Target: Archease domain-containing protein

Target sequence: MKPGYETFEHGADIGVRGIGRTLEEAFINAAKALFSLVVINLEEVKPKKEVSFELSAETLEDLFIEWLNRLLTEAGMENLVFCEFHCEIKDLKLKGQAKGEPINENRHELGVEVKGATYTMLKVEKINGLWLAQCVVDV

Starting binder sequence: SYSRRFRENMRRFAFEYAARKLIKYAARGNRRLMREYLSAAYQAARKSRAYLRRYRALARRVLR

Computed backbone of the complex, before any changes:
Amino acid sequence: MKPGYETFEHGADIGVRGIGRTLEEAFINAAKALFSLVVINLEEVKPKKEVSFELSAETLEDLFIEWLNRLLTEAGMENLVFCEFHCEIKDLKLKGQAKGEPINENRHELGVEVKGATYTMLKVEKINGLWLAQCVVDV
Amino acid sequence: SYSRRFRENMRRFAFEYAARKLIKYAARGNRRLMREYLSAAYQAARKSRAYLRRYRALARRVLR
Repeated sequence: MKPGYETFEHGADIGVRGIGRTLEEAFINAAKALFSLVVINLEEVKPKKEVSFELSAETLEDLFIEWLNRLLTEAGMENLVFCEFHCEIKDLKLKGQAKGEPINENRHELGVEVKGATYTMLKVEKINGLWLAQCVVDV
Repeated sequence: SYSRRFRENMRRFAFEYAARKLIKYAARGNRRLMREYLSAAYQAARKSRAYLRRYRALARRVLR
């Protein structure tokens, strides 16, 4: 298991997984997995506009679900796609940022529409010195 | 067009998620998070007459 992000099949839906040396890195990598589904050519998304937000939750698992769903919400509110992510997590509170740009039909190859992060296969754990954060997203 | 449907579906998600969280935190008395999701619901709704009607009904319910 190495730091990074991946996706996995789950029936008609898709799982997203972030792995990091820190909890924040795992959340960041899971967000990259999520937006790699949203935009096929994610590397062509420019970090021109930043959004920021704060979250809190009752568990790390809930915080992770709220992280992913808040990013989808911010994208939907502003017609954005995101390519860069940052967060700070302390005491089940998260200060998050994401950078991206408005959807550009001529440059962005849109992938699947993600309808939300779900509790299916939800896991936020430290395993062998690395943090893993994952869930199935509805597509 | 796919791009228009994509954007419409993402806006629908944004509004419905924010509305669900607003109701949750209003019921729990968490006014800070209630206000955050009230704002998010408005932002998701502001360009749609139908969603603005839903937003206003929701706001009346949770704000009294």

Every structure and every verdict on binding here is a computed prediction, not a measurement.

## Variant 1: E36N

Problem: Binder E36, in helix 2, lies near the similarly charged target E54. What does E36N do?

Solution: Predicted affinity decreases, so E36 stays. The variant has no reliable pose, and the contacts do not explain why removing an apparent repulsion hurts.

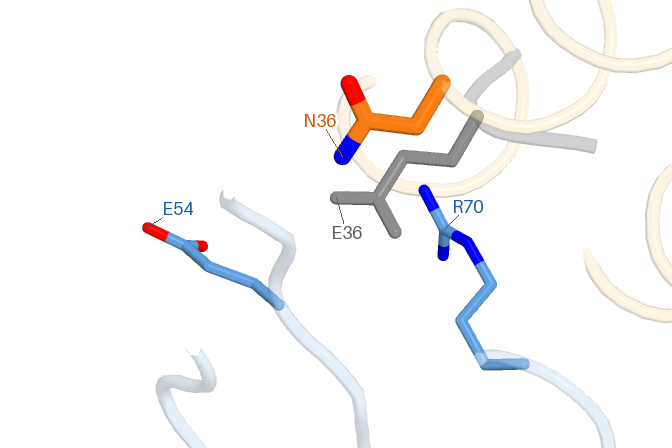
E36N beside target E54 and R70, with the old side chain gray, the new one orange and target residues blue. These views use one predicted model apiece and draw its polar contacts as dashes; the text goes by what most predictions agree on, which may be fewer bonds.

## Variant 2: E36K

Problem: What if E36K reverses the binder's charge near target E54?

Solution: This is predicted to be deleterious and is dropped. The binder's placement is uncertain, but both replacements suggest that the glutamate is useful.

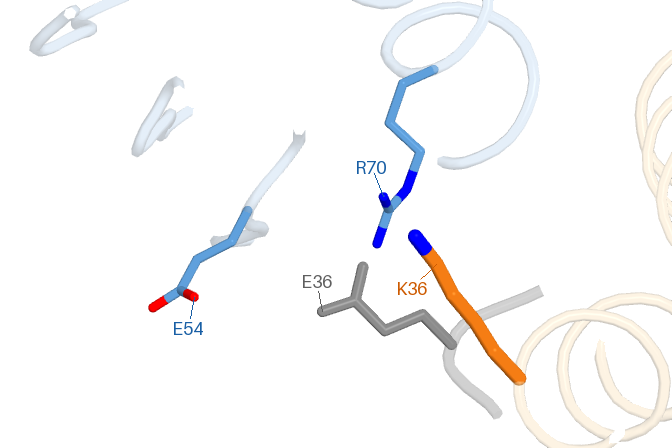
E36K with target E54 and R70.

## Variant 3: A40K

Problem: Binder A40, in helix 2, only grazes target M77. How does A40K fare?

Solution: Predicted affinity increases, making this the best design so far. The lysine rests against target M77 and forms a salt bridge with E74, gains that probably outweigh repulsion from the target's nearby R70.

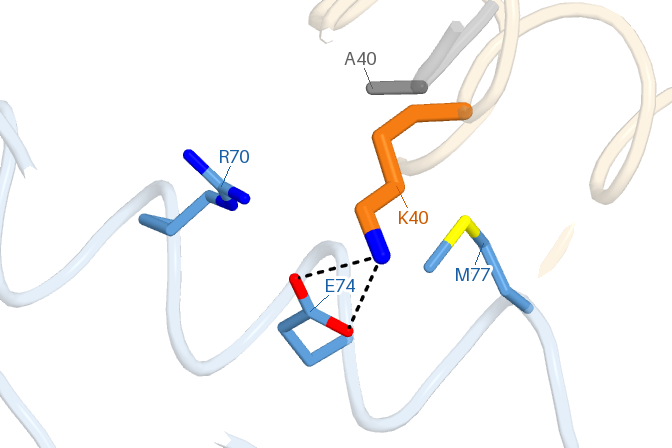
A40K with target R70, E74 and M77.

## Variant 4: E36Q

Problem: With K40 in place, binder E36 forms a salt bridge with target R70. What follows from E36Q?

Solution: The modelled interaction gets much weaker, and no dependable pose emerges. Glutamine is about the same size but uncharged, which points to the negative charge as the useful feature.

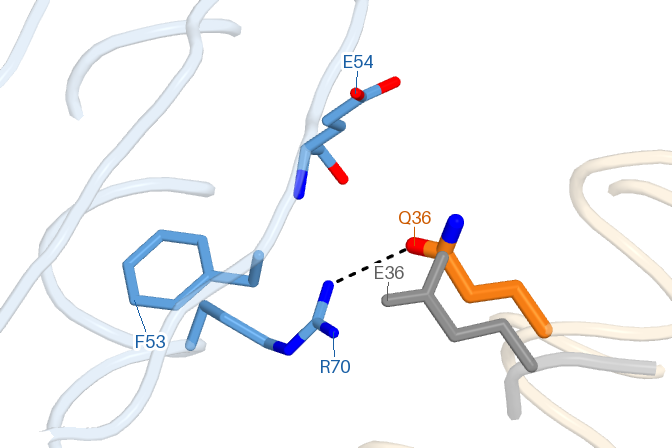
E36Q with target F53, E54 and R70.

## Variant 5: F13V

Problem: Binder F13, in helix 1, lies against target N69, L72, K115 and G116. What is the effect of F13V?

Solution: Predicted affinity is far lower, with the binding geometry unresolved. Valine branches close to the backbone, which may strain the helix or fit this surface poorly.

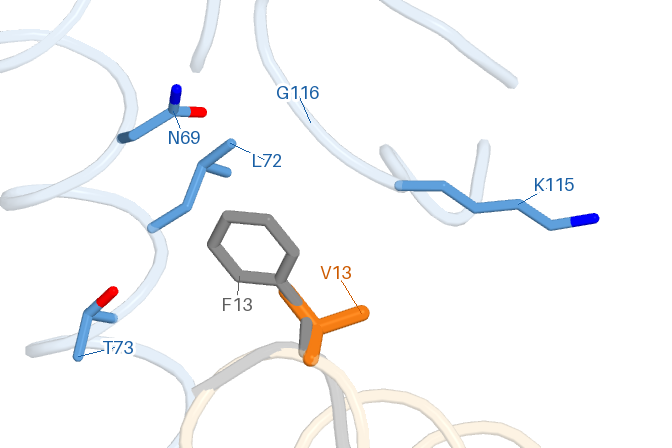
F13V laid onto the earlier design's pose, with target N69, L72, T73, K115 and G116.

## Variant 6: E36V

Problem: What happens when E36V makes the binder's partner for target R70 short and nonpolar?

Solution: Predicted affinity decreases sharply, and the binder cannot be placed with confidence. Like every other replacement tried here, valine lacks the negative charge that R70 seems to favor.

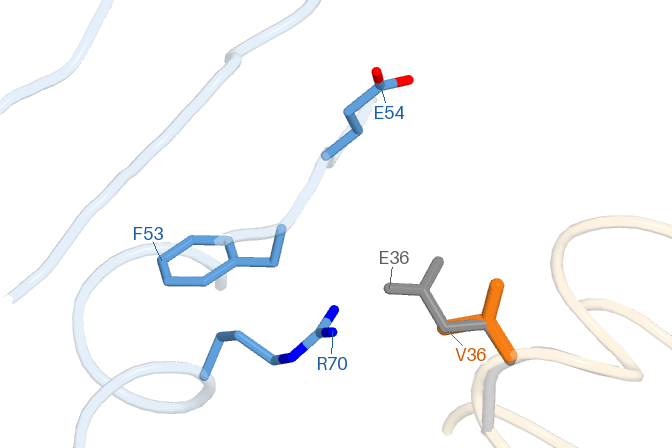
E36V laid onto the earlier design's pose, with target F53, E54 and R70.

## Variant 7: F6H

Problem: Binder F6, in helix 1, nestles among target V38, I103, L110 and E113. How does F6H compare?

Solution: It is predicted to be strongly deleterious. Its contacts are uncertain, but a smaller, polar ring probably suits this largely hydrophobic patch poorly.

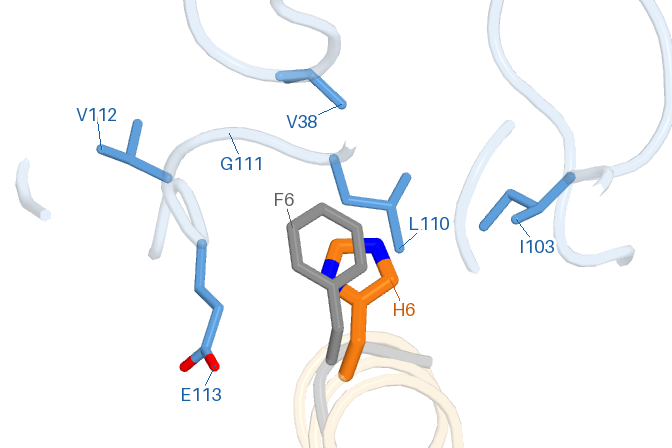
F6H laid onto the earlier design's pose, with target V38, I103, L110, G111, V112 and E113.

## Variant 8: M10F

Problem: Binder M10, in helix 1, lightly touches target L72, G76 and V114. What does M10F bring?

Solution: The result is much lower predicted affinity and no trustworthy pose. A rigid ring may be too bulky for a space that accommodates flexible methionine.

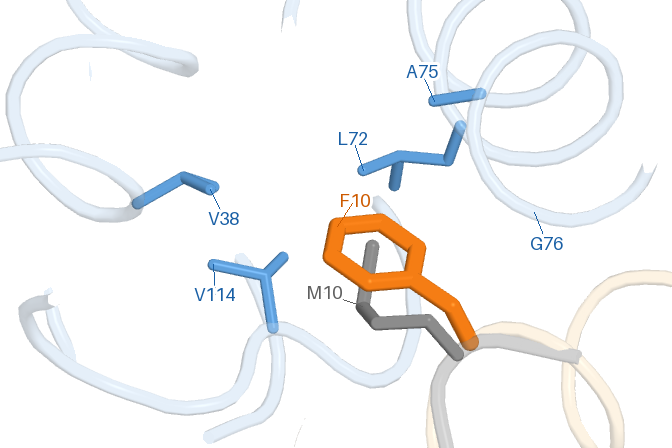
M10F with target V38, L72, A75, G76 and V114.

## Variant 9: F13N

Problem: What if F13N replaces the binder's ring against target N69, L72, K115 and G116 with a small amide?

Solution: The change is predicted to be roughly neutral and is not kept. Asparagine contacts only target K115, so lost ring contacts alone seem unlikely to explain the valine result.

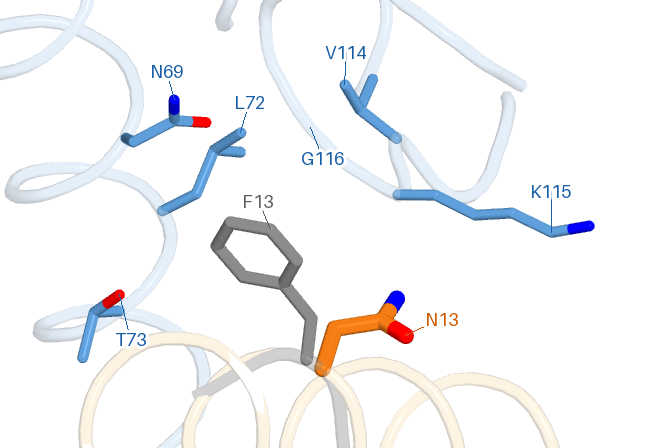
F13N with target N69, L72, T73, V114, K115 and G116.

## Variant 10: R7P and R46K

Problem: Binder R7, in helix 1, contacts target N79 and I103 and pairs with E105, while binder R46, in helix 2, brushes target E78. How do R7P and R46K fare together?

Solution: The modelled interaction gets far weaker, leaving no clear pose. Proline disrupts helices and is the likelier cause, though neither change is tested alone.

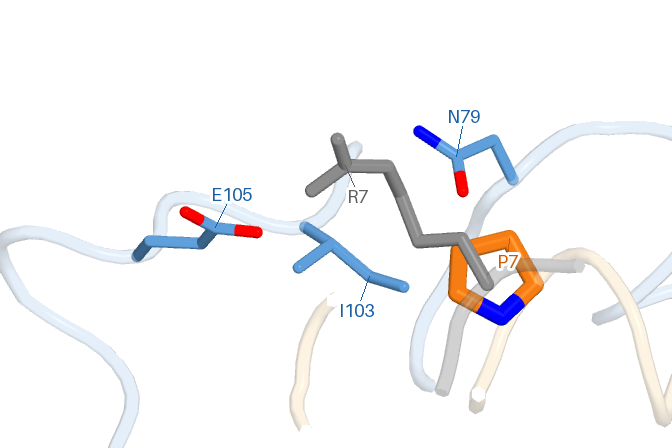
R7P with target N79, I103 and E105.

## Variant 11: A14T

Problem: Binder A14, in helix 1, sits against target T73 and G76. What does A14T do?

Solution: Predicted affinity drops steeply, and the complex is poorly defined. The helices probably approach too closely here to admit a branched side chain.

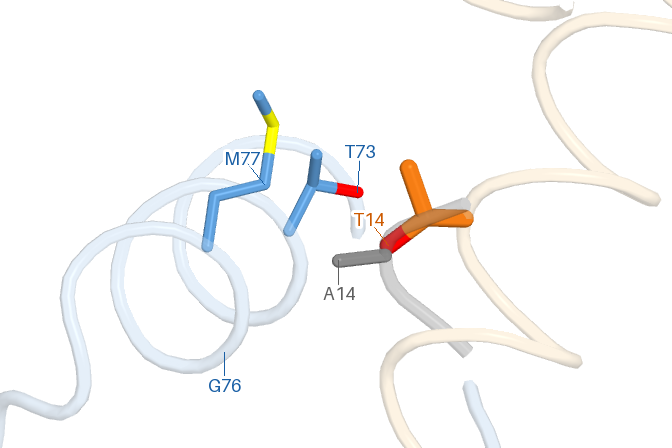
A14T with target T73, G76 and M77.

## Variant 12: Y2R and Y51L

Problem: Binder Y2, in helix 1, touches target L110 and hydrogen-bonds to the G111 backbone. Binder Y51, in helix 3, has no lasting target contact. What comes of Y2R with Y51L?

Solution: Predicted affinity is higher, and both join A40K in the best design so far. Binder R2 skims target L110 and E113, while L51 still makes no steady contact. Elsewhere, binder R11 gains a hydrogen bond to target N79 and binder Y17 meets target T73, but binder R5 loses its salt bridge to target E113. The benefit may be indirect and cannot be assigned to either change.

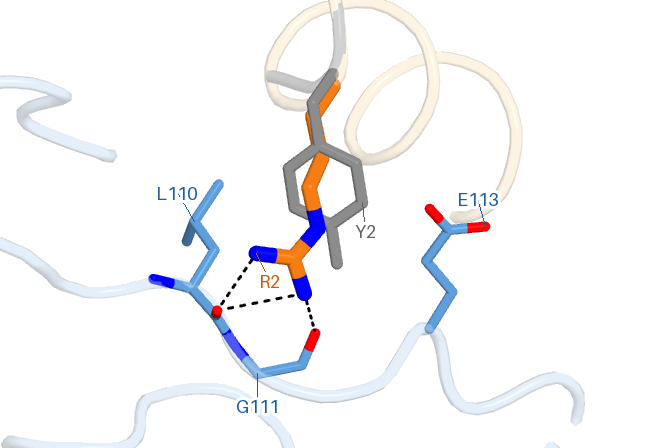
Y2R with target L110, G111 and E113.

## Variant 13: R2K

Problem: Binder R2 makes only glancing contact with target L110 and E113. How does R2K compare?

Solution: Predicted affinity is about the same, so R2 stays. Lysine leans on target L110 and hydrogen-bonds to its backbone, suggesting that extra contact here counts for little.

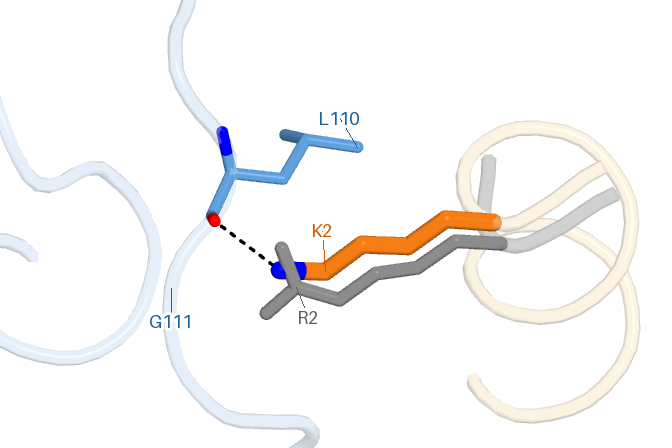
R2K with target L110 and G111.

## Variant 14: F13R and K47G

Problem: Binder F13 covers target N69, L72, K115 and G116, and binder K47, in a loop, just reaches target N79. What do F13R and K47G do together?

Solution: The pair is predicted to be strongly deleterious. R13 lies along target E113, V114 and K115, with a salt bridge to E113 and a hydrogen bond to the V114 backbone, while binder G47 has no persistent contact. The new bonds apparently fail to offset lost packing or a looser loop.

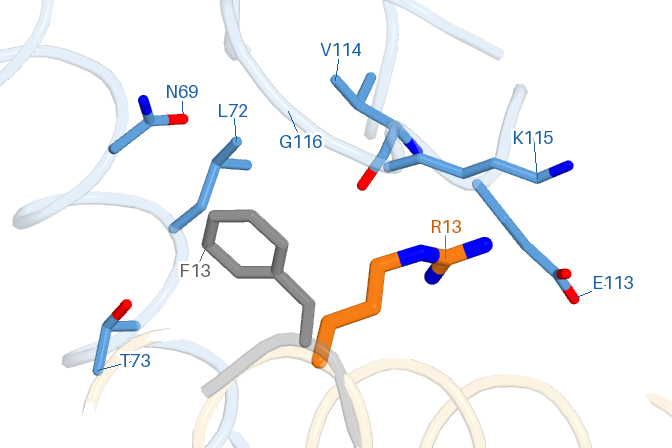
F13R with target N69, L72, T73, E113, V114, K115 and G116.

## Variant 15: F13R

Problem: What if F13R alone replaces that same binder ring?

Solution: Predicted affinity is lower than for the best design so far. Arginine now contacts target K115, where like charges may repel. The loss is smaller than the pair's, suggesting that K47G adds a cost.

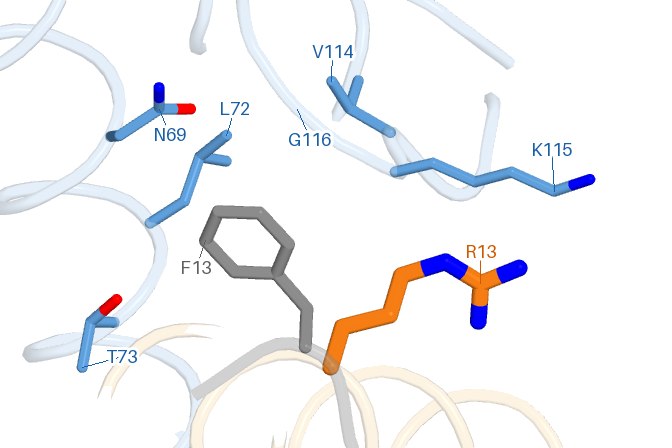
F13R with target N69, L72, T73, V114, K115 and G116.

## Variant 16: M10I and Y17Q

Problem: In helix 1, binder M10 grazes target L72, G76 and V114, while binder Y17 hydrogen-bonds to target E66 and lies across N69, R70 and T73. How does M10I with Y17Q fare?

Solution: The modelled interaction gets much weaker, with no settled pose. Losing tyrosine's broad face, adding a branched isoleucine, or both could be responsible.

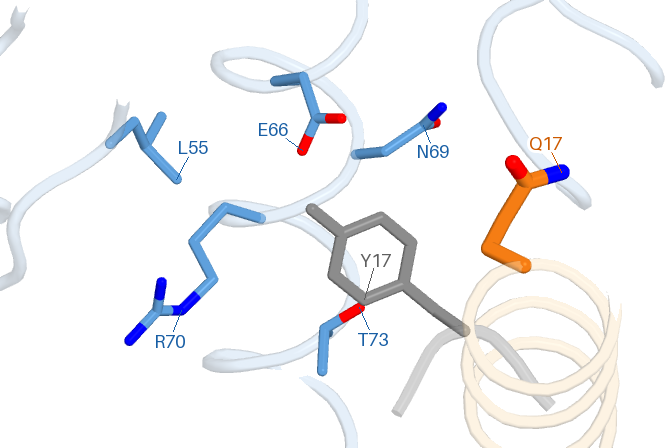
Y17Q with target L55, E66, N69, R70 and T73.

## Variant 17: A14V

Problem: What happens when A14V enlarges the binder side chain touching target T73 and G76?

Solution: Predicted affinity decreases greatly, and the binder's position is uncertain. Nonpolar valine fares like polar threonine, implicating size or branching more than polarity.

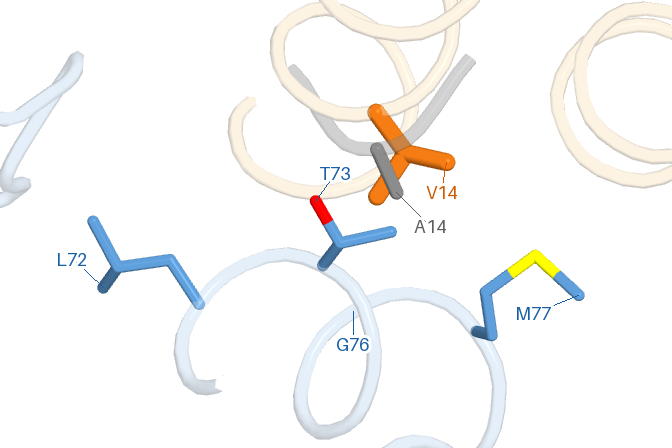
A14V with target L72, T73, G76 and M77.

## Variant 18: R7L

Problem: Binder R7 rests on target N79 and I103 and forms a salt bridge with E105. What is the effect of R7L?

Solution: It is predicted to be strongly beneficial and enters the best design so far. Leucine gives up the salt bridge but keeps both packing partners. Binder M10 gains contact with target E113, and binder F13 trades target N69, L72 and G116 for V114. Leucine probably suits the hydrophobic target I103 while, unlike proline, supporting the helix.

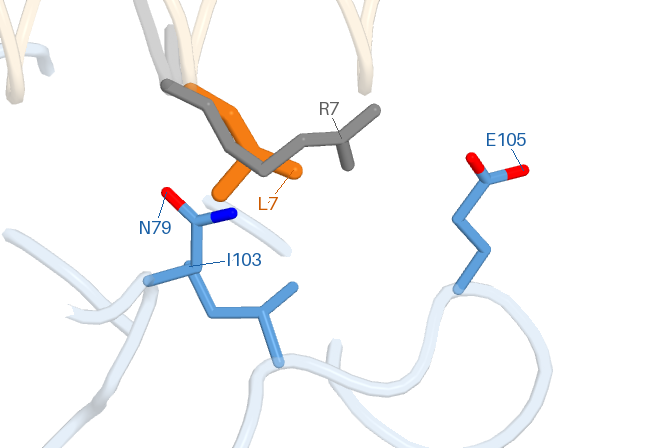
R7L with target N79, I103 and E105.

## Variant 19: Y37I

Problem: Binder Y37, in helix 2, makes faint contact with target L55, E66 and R70. What does Y37I do?

Solution: Predicted affinity is far lower, so Y37 stays. No reliable pose results, and such light contacts do not explain the loss. The tyrosine may help support the binder's own fold.

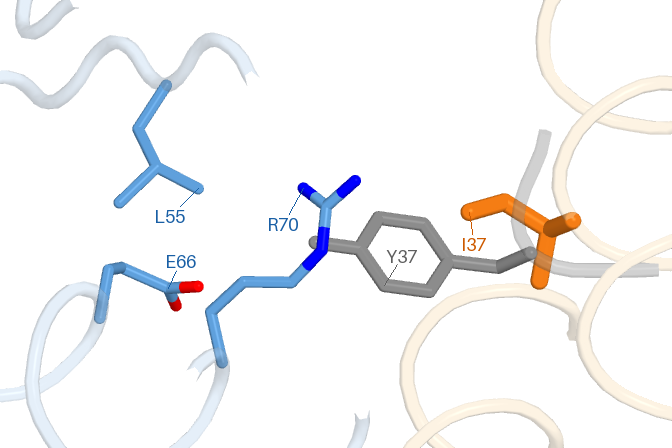
Y37I with target L55, E66 and R70.

## What this target wants

The best design overall carries Y2R, R7L, A40K and Y51L, and its predicted affinity is much higher than the starting binder's.

Final binder sequence: SRSRRFLENMRRFAFEYAARKLIKYAARGNRRLMREYLSKAYQAARKSRALLRRYRALARRVLR

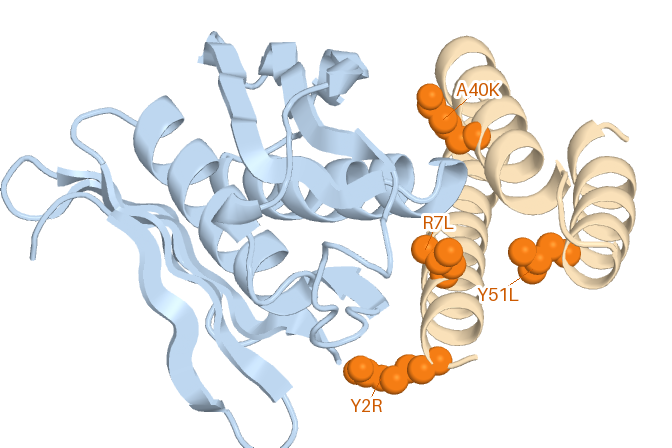
The whole final complex, with the target pale blue, the binder pale orange and side chains that differ from the start as orange spheres.

The predictions favor an interface carried mainly by binder helix 1. It calls for a hydrophobic ring at position 6 against target V38 and L110, leucine at 7 against target I103, and a small alanine at 14 against target T73 and G76. Flexible M10 and aromatic Y17 appear worth keeping in the binder, while position 13 accepts phenylalanine or, as tested before R7L, asparagine.

Around this core, the models favor complementary charges: an acid at binder position 36 for target R70, and lysine at 40 for target E74. Binder K21, R28 and R46 also pair with target E66, E58 and E78, respectively, though their individual contributions are untested.

The predictions argue against removing the charge at binder position 36, placing histidine at 6 or a ring at 10, or using arginine at 13. They also disfavor side chains that branch next to the backbone at 13, 14 and 37, and probably proline within helix 1.